The starting design was a 65-residue helical minibinder, modelled against an Ig-like domain-containing protein from Astyanax mexicanus. Every structure here was predicted, and every verdict on binding was computed from those structures rather than measured.

Target sequence: MLVRWVWLVVFLSFCDGNDPFSVVVPRAPVYGLLGSSVTLPCSISPTLNAVNFEVLWFRPQEGHTPILFYQDLEIRKNPRNPQFQGRVSLIGGLDKGNVSVKLENIRLEDKGEYICRVEKTDEGEEWYDEATVSLQVRGEEL

Starting design: MSAEEFREAFEALKDDPEFMELYEKYAEVKRRYFSEGGGDVSYEEYRRPYVAYKRALYRWLKRNQ

Computed backbone of the complex, before any changes:
Amino acid sequence: MLVRWVWLVVFLSFCDGNDPFSVVVPRAPVYGLLGSSVTLPCSISPTLNAVNFEVLWFRPQEGHTPILFYQDLEIRKNPRNPQFQGRVSLIGGLDKGNVSVKLENIRLEDKGEYICRVEKTDEGEEWYDEATVSLQVRGEEL
Amino acid sequence: MSAEEFREAFEALKDDPEFMELYEKYAEVKRRYFSEGGGDVSYEEYRRPYVAYKRALYRWLKRNQ
């Protein structure tokens, strides 16, 4: 009886505890200078090749209107948020799980929260995770 | 899946009516989702047909490796 319960608990820990990956961002705000560029950092843990994953960046109030949408080995050309068109790009390193974006020509209205979402679609079960990055915008160089 | 593998799977499956039904459903929601002004399709409504379509490609690749 006791041995059966110990085996069951150990087995459940191996089967139950391991998500394929987590999305990781810094806790502290990212600071961007008005009119300049900034990196919104985001990566997956453990390190996995994300080239065949889907990557979405969006704002919480605009839930289904991404500012960047990487899917099928390409950036979708017409994101549903025109205020960011032409200003957001992946910085590279998808093969090492880096899904960070560069935001160019920072404006005051860019201040606030951004959600980084990474999805894995294959013949098996779906998986996704997301995390929130906070952007603070400062004025001209002091 | 590489761009070459994706193309190979699609070319192999394009004569299969069941696959083409999945592809056509995906293509329709994709057009609506990426339309100007945000469209009338939520991300979840877009994602479901996309996943079904992509899984068919992955299954073919797995069987033919």
């Amino acid at each position: 009886m006791l041995v059966r319960w110990v085996w069951l608990v150990v087995f459940l820990s191996f089967c139950d505890g391991n998500d394929p990956f987590s999305v990781v961002v810094p806790r502290a705000p990212v600071y961007g200078l008005l009119g300049s560029s900034v990196t919104l950092p985001c990566s997956i843990s453990p390190t996995l090749n994300a080239v065949n994953f889907e990557v979405l960046w969006f704002r919480p109030q605009e839930g289904h209107t991404p500012i960047l949408f990487y899917q099928d080995l390409e950036i979708r050309k017409n994101p549903r948020n025109p205020q960011f068109q032409g200003r957001v790009s992946l910085i590279g390193g998808l093969d090492k799980g880096n899904v960070s974006v560069k935001l160019e020509n920072i404006r005051l209205e860019d201040k606030g929260e951004y959600i980084c979402r990474v999805e894995k679609t294959d013949e098996g079960e779906e998986w996704y995770d997301e995390a929130t990055v906070s952007l603070q915008v400062r004025g001209e160089e002091l | 899946m590489s761009a070459e593998e994706f193309r190979e799977a699609f070319e192999a499956l394009k004569d299969d009516p069941e696959f083409m039904e999945l592809y056509e459903k995906y293509a329709e929601v994709k057009r609506r989702y990426f339309s100007e002004g945000g469209g009338d399709v939520s991300y979840e409504e877009y994602r479901r047909p996309y996943v079904a379509y992509k899984r068919a490609l992955y299954r073919w690749l797995k069987r033919n490796q």

The binder sat mainly on its second and third helices. From helix 2, Y33 and F34 rested against the target's F69, near its R76 and R80. On helix 3, Y43, Y46 and Y50 covered a patch spanning target strand residues E54, L56, F69 and E119 and loop residues Q71 and D72. The rest of that helix ran beside the target's acidic loop, T121 to E126.

## Variant 1: F34->H

F34->H ranked lower than the starting design. On helix 2, the phenylalanine had lain against target F69 and R76, whereas histidine only grazed R76, K77 and P79. Hydrogen bonds from binder Y26 and G38 also disappeared. The smaller, more polar ring probably covered this patch less well, and the start remained the working design.

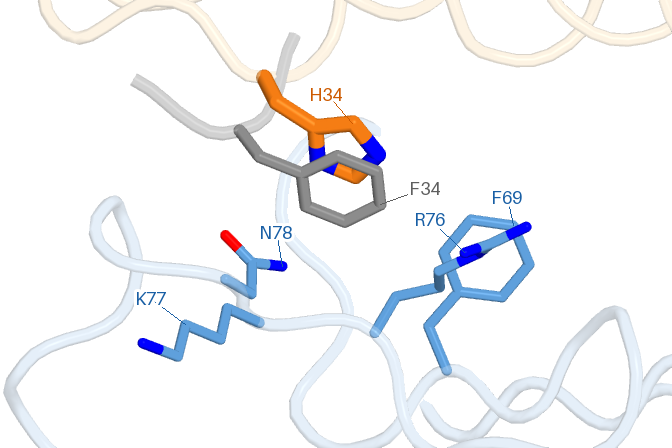
F34->H, with the old side chain in gray, the new one in orange, and target F69, R76, K77 and N78 in blue. In every panel, a dashed line is a polar contact in that particular model; a bond that most other predictions lack is treated as absent in the text.

## Variant 2: A3->P/Y46->H/R55->K

A3->P/Y46->H/R55->K was a far poorer predicted binder. P3 leaned on target L73, and K55 traded a hydrogen bond to the target's G124 backbone for contact with T121 and D122. In helix 3, H46 still hydrogen-bonded to target Q71 but no longer lay against it, and binder Y50 lost hold of target D72. That loosening may have mattered, though no mutation was isolated.

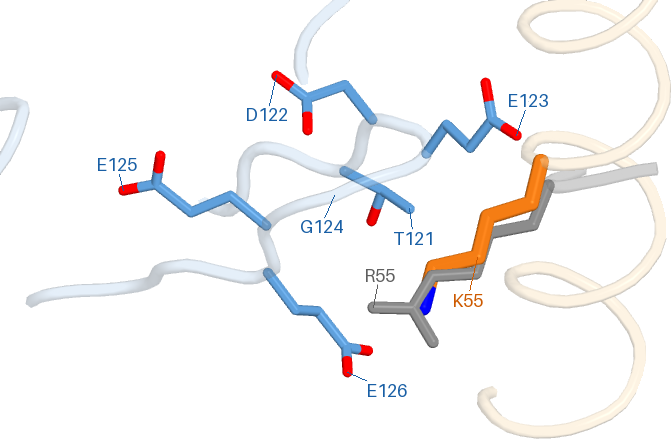
R55->K beside the target loop from T121 to E126.

## Variant 3: Y26->P/R55->G

Y26->P/R55->G ranked far worse. Both positions lost steady contact, giving up hydrogen bonds to target R76 and the G124 backbone, respectively. Proline interrupts a helix's backbone hydrogen bonding and glycine adds flexibility, so destabilization of helices 2 and 3 was also plausible.

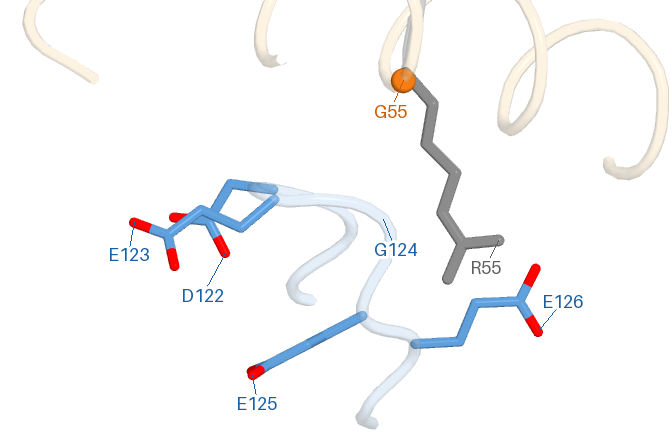
R55->G beside target residues D122 to E126.

## Variant 4: G38->F/E44->D/Y50->T

G38->F/E44->D/Y50->T was expected to reduce affinity sharply. The backbone of loop residue G38 had bonded to target R80, E44 had skimmed target R117, and Y50 had spanned target E54, Q71 and D72. The variant could not be placed reliably, so its contacts were unknown. Threonine's short reach and the loss of a flexible glycine were both possible causes.

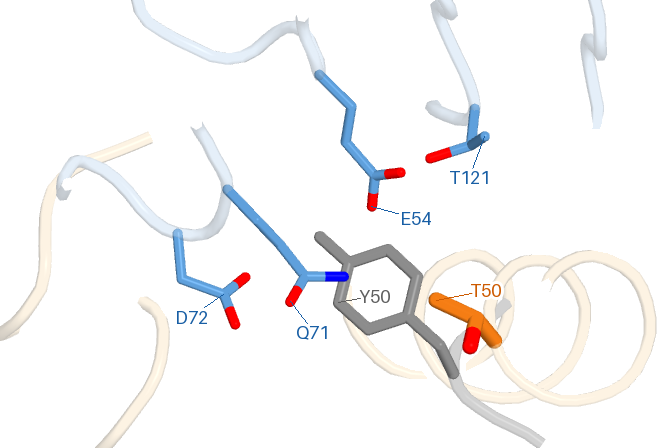
Y50->T with target E54, Q71, D72 and T121.

## Variant 5: Y58->E

Y58->E ranked lower. Late in helix 3, the tyrosine had rested across target D122 and E123. Glutamate kept only the D122 contact and brought negative charge right beside it, while binder V51 slipped off target E126. Repulsion and lost ring surface probably both contributed.

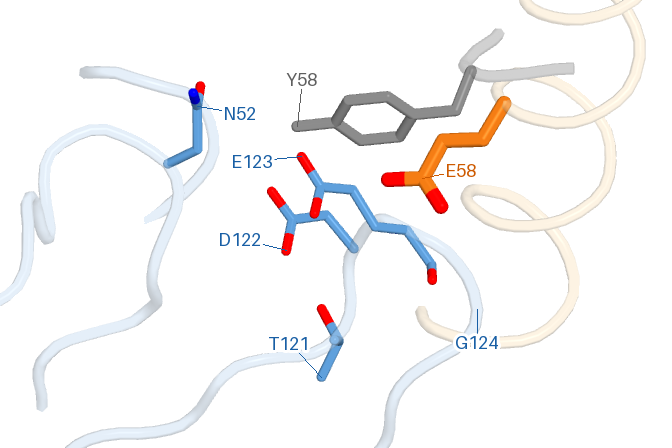
Y58->E near target T121, D122 and E123.

## Variant 6: A3->R/K30->E/S35->A

A3->R/K30->E/S35->A was a better predicted binder and became the working design. On helix 2, K30 had held a positive charge near target R76, and glutamate turned that pairing into a salt bridge. On helix 1, R3 reached target L73 and bonded to its backbone, where alanine had only brushed the residue. Loop position 35 had no lasting contact either way.

Binder R59 also engaged target E123, although Y26, Y33 and G38 lost hydrogen bonds. The charge reversal was an appealing explanation, but its share could not be separated from the others.

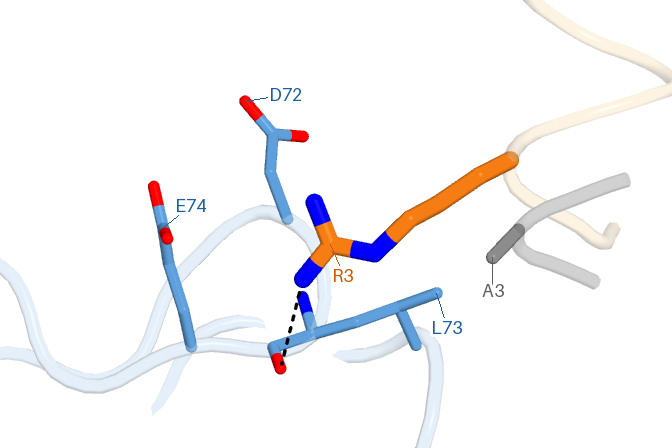
A3->R beside target D72, L73 and E74.

## Variant 7: R3->K/Y50->F/R55->S

R3->K/Y50->F/R55->S ranked worse than the new working design. K3 exchanged the bond to the target's L73 backbone for a salt bridge with E74. Lacking a hydroxyl, F50 lost the hydrogen bonds to target E54 and D72. S55 scarcely reached the acidic loop, and binder Y58 came away from it too. Any of these losses could have contributed.

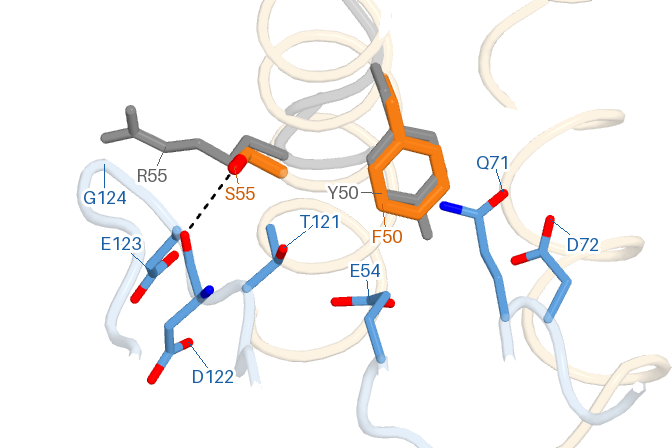
Y50->F and R55->S with target E54, Q71, D72 and T121 to G124.

## Variant 8: A27->L

A27->L ranked higher and was carried forward. Neither residue at this helix 2 position made sustained contact with the target. Elsewhere, the backbone of binder Y33 gained a bond to target R80, while R59 and K62 lost interactions with target E123. The contacts did not explain the gain; leucine may have helped the binder's own packing.

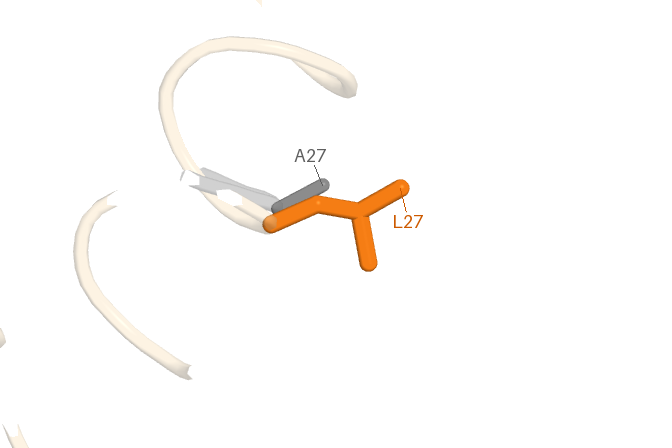
A27->L, with no target residue close enough to be drawn.

## Variant 9: Y33->W/Y50->K/K54->R

Y33->W/Y50->K/K54->R ranked far lower. W33 spread onto target H64 and P66 but left F69. K50 formed a salt bridge with target E54, and R54 paired with both E54 and D72. Meanwhile, binder Y43 and Y46 lost packing against target F69 and Q71, respectively. The added salt bridges apparently could not make up for the disrupted aromatic contacts.

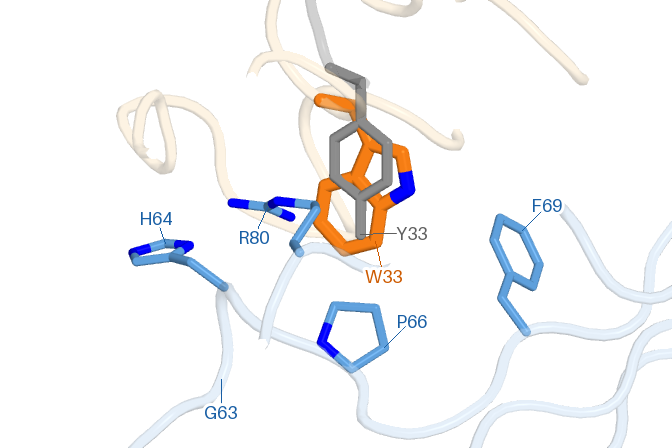
Y33->W among target H64, P66, F69 and R80.

## Variant 10: R47->K/R55->K

R47->K/R55->K was expected to enhance affinity, and both mutations joined the working design. On helix 3, R47 had bridged to target E119 and E126, while R55 by then only skirted the acidic loop. K47 kept the E119 bridge, still near the target's positive R117. K55 took over E126 and bonded to the target's G124 backbone, and binder K62 regained its bridge to target E123.

The lysines seemed to share out the acidic partners more effectively. R55->K had also appeared in variant 2, a reminder that a combination's fate says little about each member.

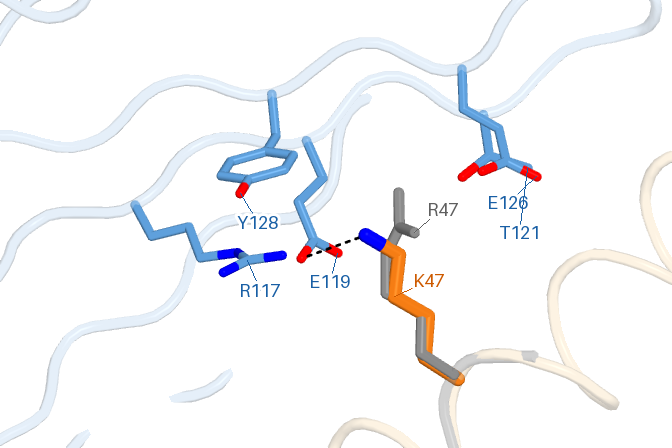
R47->K with target R117, E119 and E126.

## Variant 11: R3->A/K47->R/K62->L

R3->A/K47->R/K62->L made a much poorer predicted binder. A3 all but lost target L73. Near the end of helix 3, L62 still touched target E123 but could form no salt bridge. R47 recovered a bridge to target E126, yet this did not rescue the design. Each mutation may have carried part of the cost.

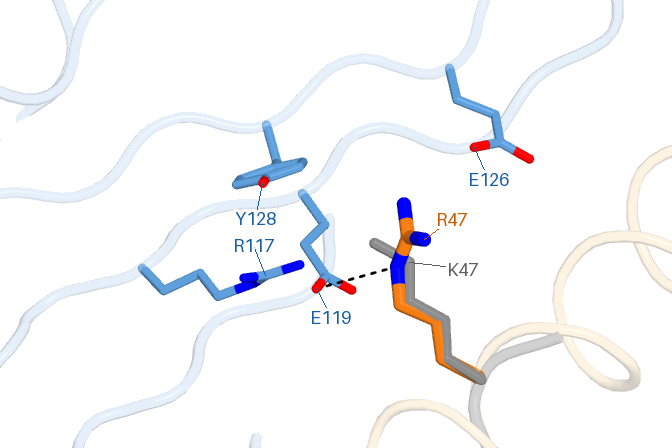
K47->R with target R117, E119, E126 and Y128.

## Variant 12: K55->Y

K55->Y ranked worse. The ring settled against target G124, but the hydrogen bond to that backbone and the salt bridge to target E126 were gone. Binder K62 also lost target E123. This suggested that the acidic loop was better served here by a flexible positive side chain than by an aromatic one.

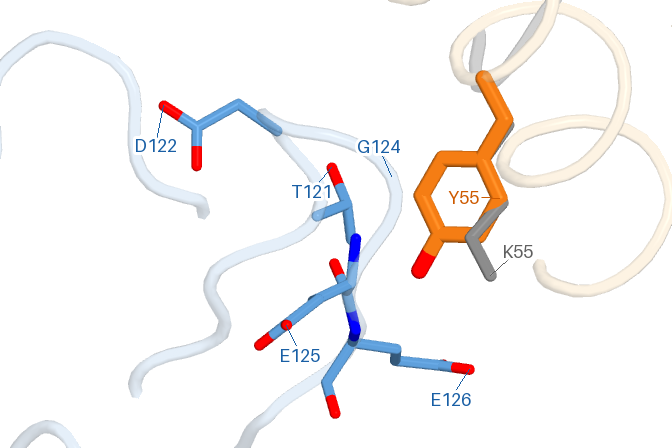
K55->Y beside target T121, G124 and E126.

## Variant 13: Y33->N/Y46->F

With Y33->N/Y46->F, the design ranked far lower. N33 hydrogen-bonded to target R80 but gave up the ring's packing against F69 and R80. F46 stayed against target F69 and Q71, yet without a hydroxyl it lost the bonds to Q71 and R76. One mutation removed tyrosine's ring and the other its polar tip, and either could have been costly.

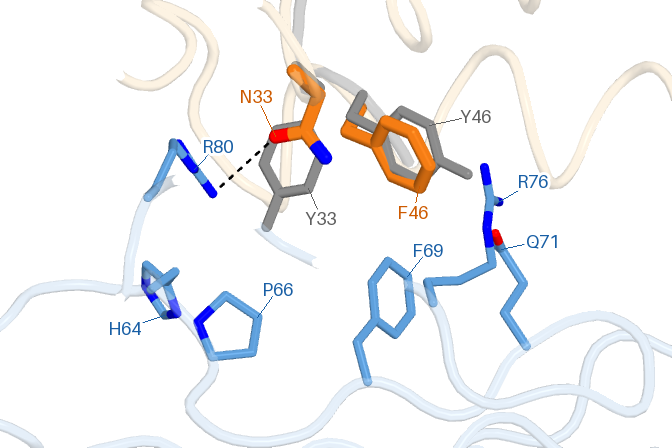
Y33->N and Y46->F around target F69, Q71, R76 and R80.

## Variant 14: M1->Q

M1->Q was a poorer predicted binder. The binder's first residue bonded to target N52 through its backbone both before and after. Elsewhere, K55 lost its bond to target G124, R3 gained one to target L73, and contact with target T121 passed from V51 to K55. These mixed shifts offered no clear explanation.

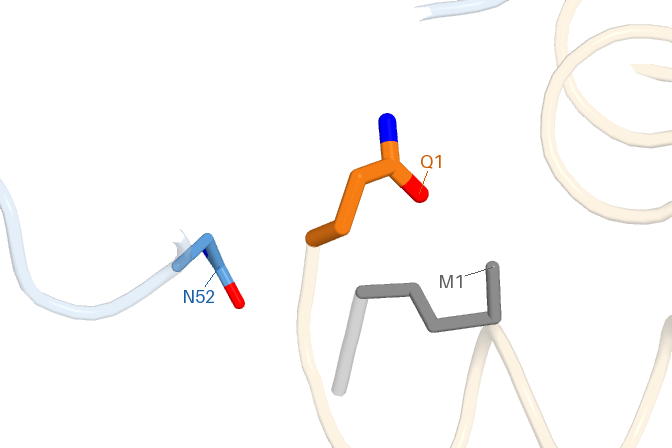
M1->Q next to target N52.

## Variant 15: S2->D/G39->A/Y46->H

S2->D/G39->A/Y46->H was expected to reduce affinity greatly. Position 2 remained at the fringe of target L73. Loop residue A39 gained contact with target R80 as binder Y33 lost it. H46 kept target F69 but lost Q71 and R76. As in variant 2, histidine seemed a poor substitute for the longer tyrosine, though it was again accompanied by other mutations.

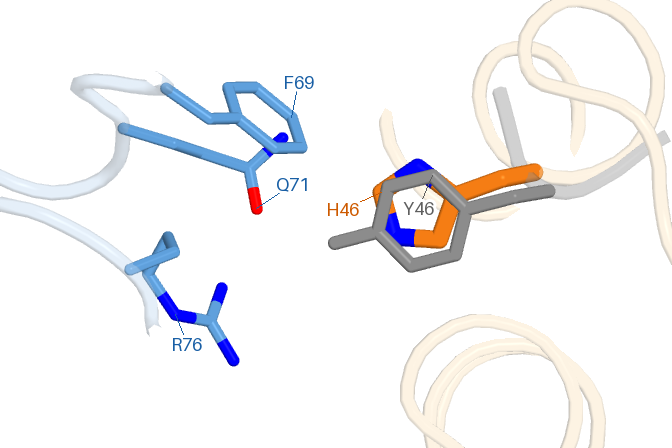
Y46->H with target F69, Q71 and R76.

## Variant 16: G39->D

G39->D ranked about level with the working design and was not kept. Glycine and aspartate at this loop position both made only glancing contact with target R80. An opposite charge nearby was not enough to produce a salt bridge.

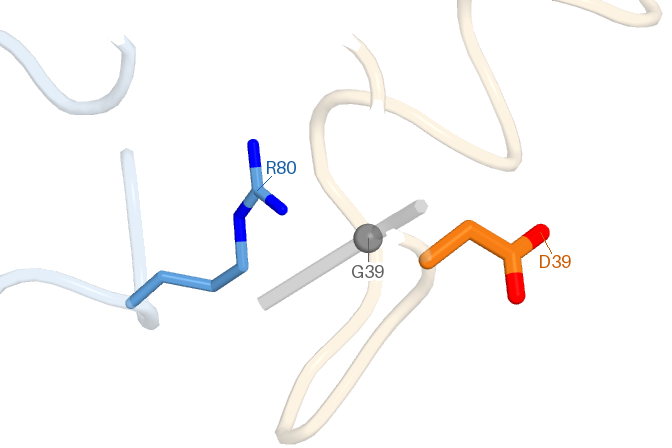
G39->D near target R80.

## Variant 17: K54->Y

K54->Y ranked far worse. The helix 3 lysine had formed a salt bridge with target D72. Tyrosine lay against the same aspartate and hydrogen-bonded to it, but carried no charge. Since this mutation stood alone, it pointed to the value of a positive charge here, although the ring's bulk may also have hurt.

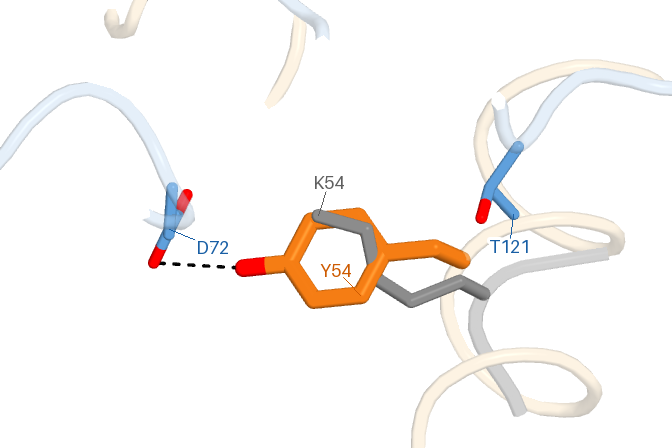
K54->Y with target D72 and T121.

## Variant 18: E44->P/Y50->P

E44->P/Y50->P was a far poorer predicted binder. In the working design, E44 had paired with target R117, and Y50 had covered target Q71 and D72. No trustworthy arrangement of the complex emerged for the variant. The prolines removed those side chains and probably distorted helix 3 as well.

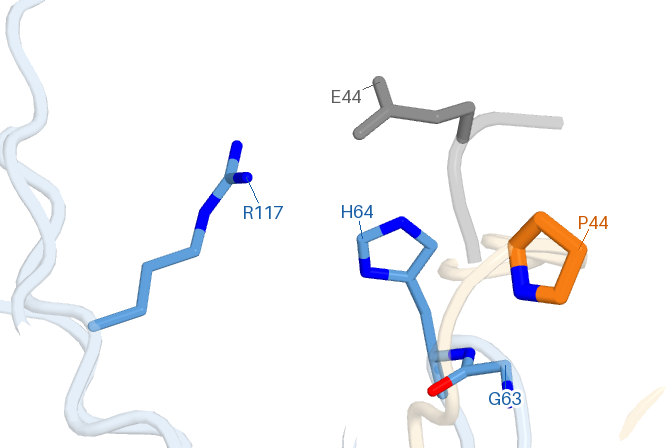
E44->P, with the variant laid onto the earlier design's pose, near target G63, H64 and R117.

## The final design and what the target favored

The best design overall was variant 10, carrying A3->R/A27->L/K30->E/S35->A/R47->K/R55->K. It ranked far higher than the start, and its interface was predicted with confidence.

Final design: MSREEFREAFEALKDDPEFMELYEKYLEVERRYFAEGGGDVSYEEYKRPYVAYKKALYRWLKRNQ

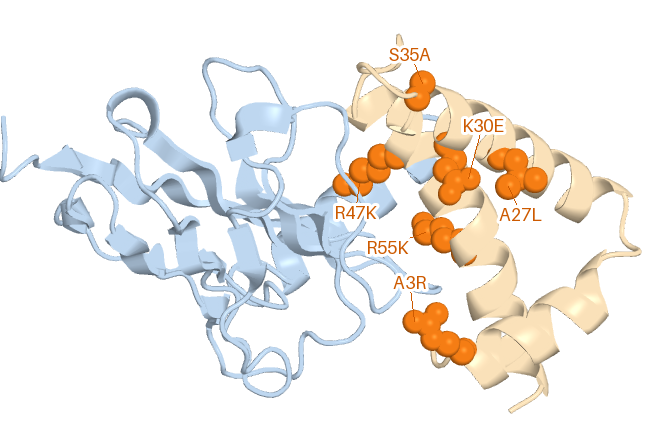
The final complex, with the target in pale blue, the binder in pale orange, and side chains that differ from the start as orange spheres.

The predictions favored an aromatic center, with binder Y33, F34, Y43 and Y46 around target F69, and Y50 against target Q71 and D72. Tyrosine appeared to suit positions 46 and 50 because it offered both a ring and a hydroxyl. Of these residues, however, only F34 was mutated alone, and Y43 was never varied.

Around that center, the predictions favored complementary charge: binder E30 facing target R76, and lysines at 47, 54, 55 and 62 facing target E119, D72, E126 and E123, respectively. The evidence was most direct for K54 and K55. They also preferred tyrosine to glutamate at 58, leucine to alanine at 27 and methionine to glutamine at 1, while arginine at 3 was supported only in combinations.

The changes to avoid, by the same predictions, were shrinking the central rings, removing the positive charges along helix 3, placing an acid against the acidic loop, and putting proline or glycine within the contacting helices.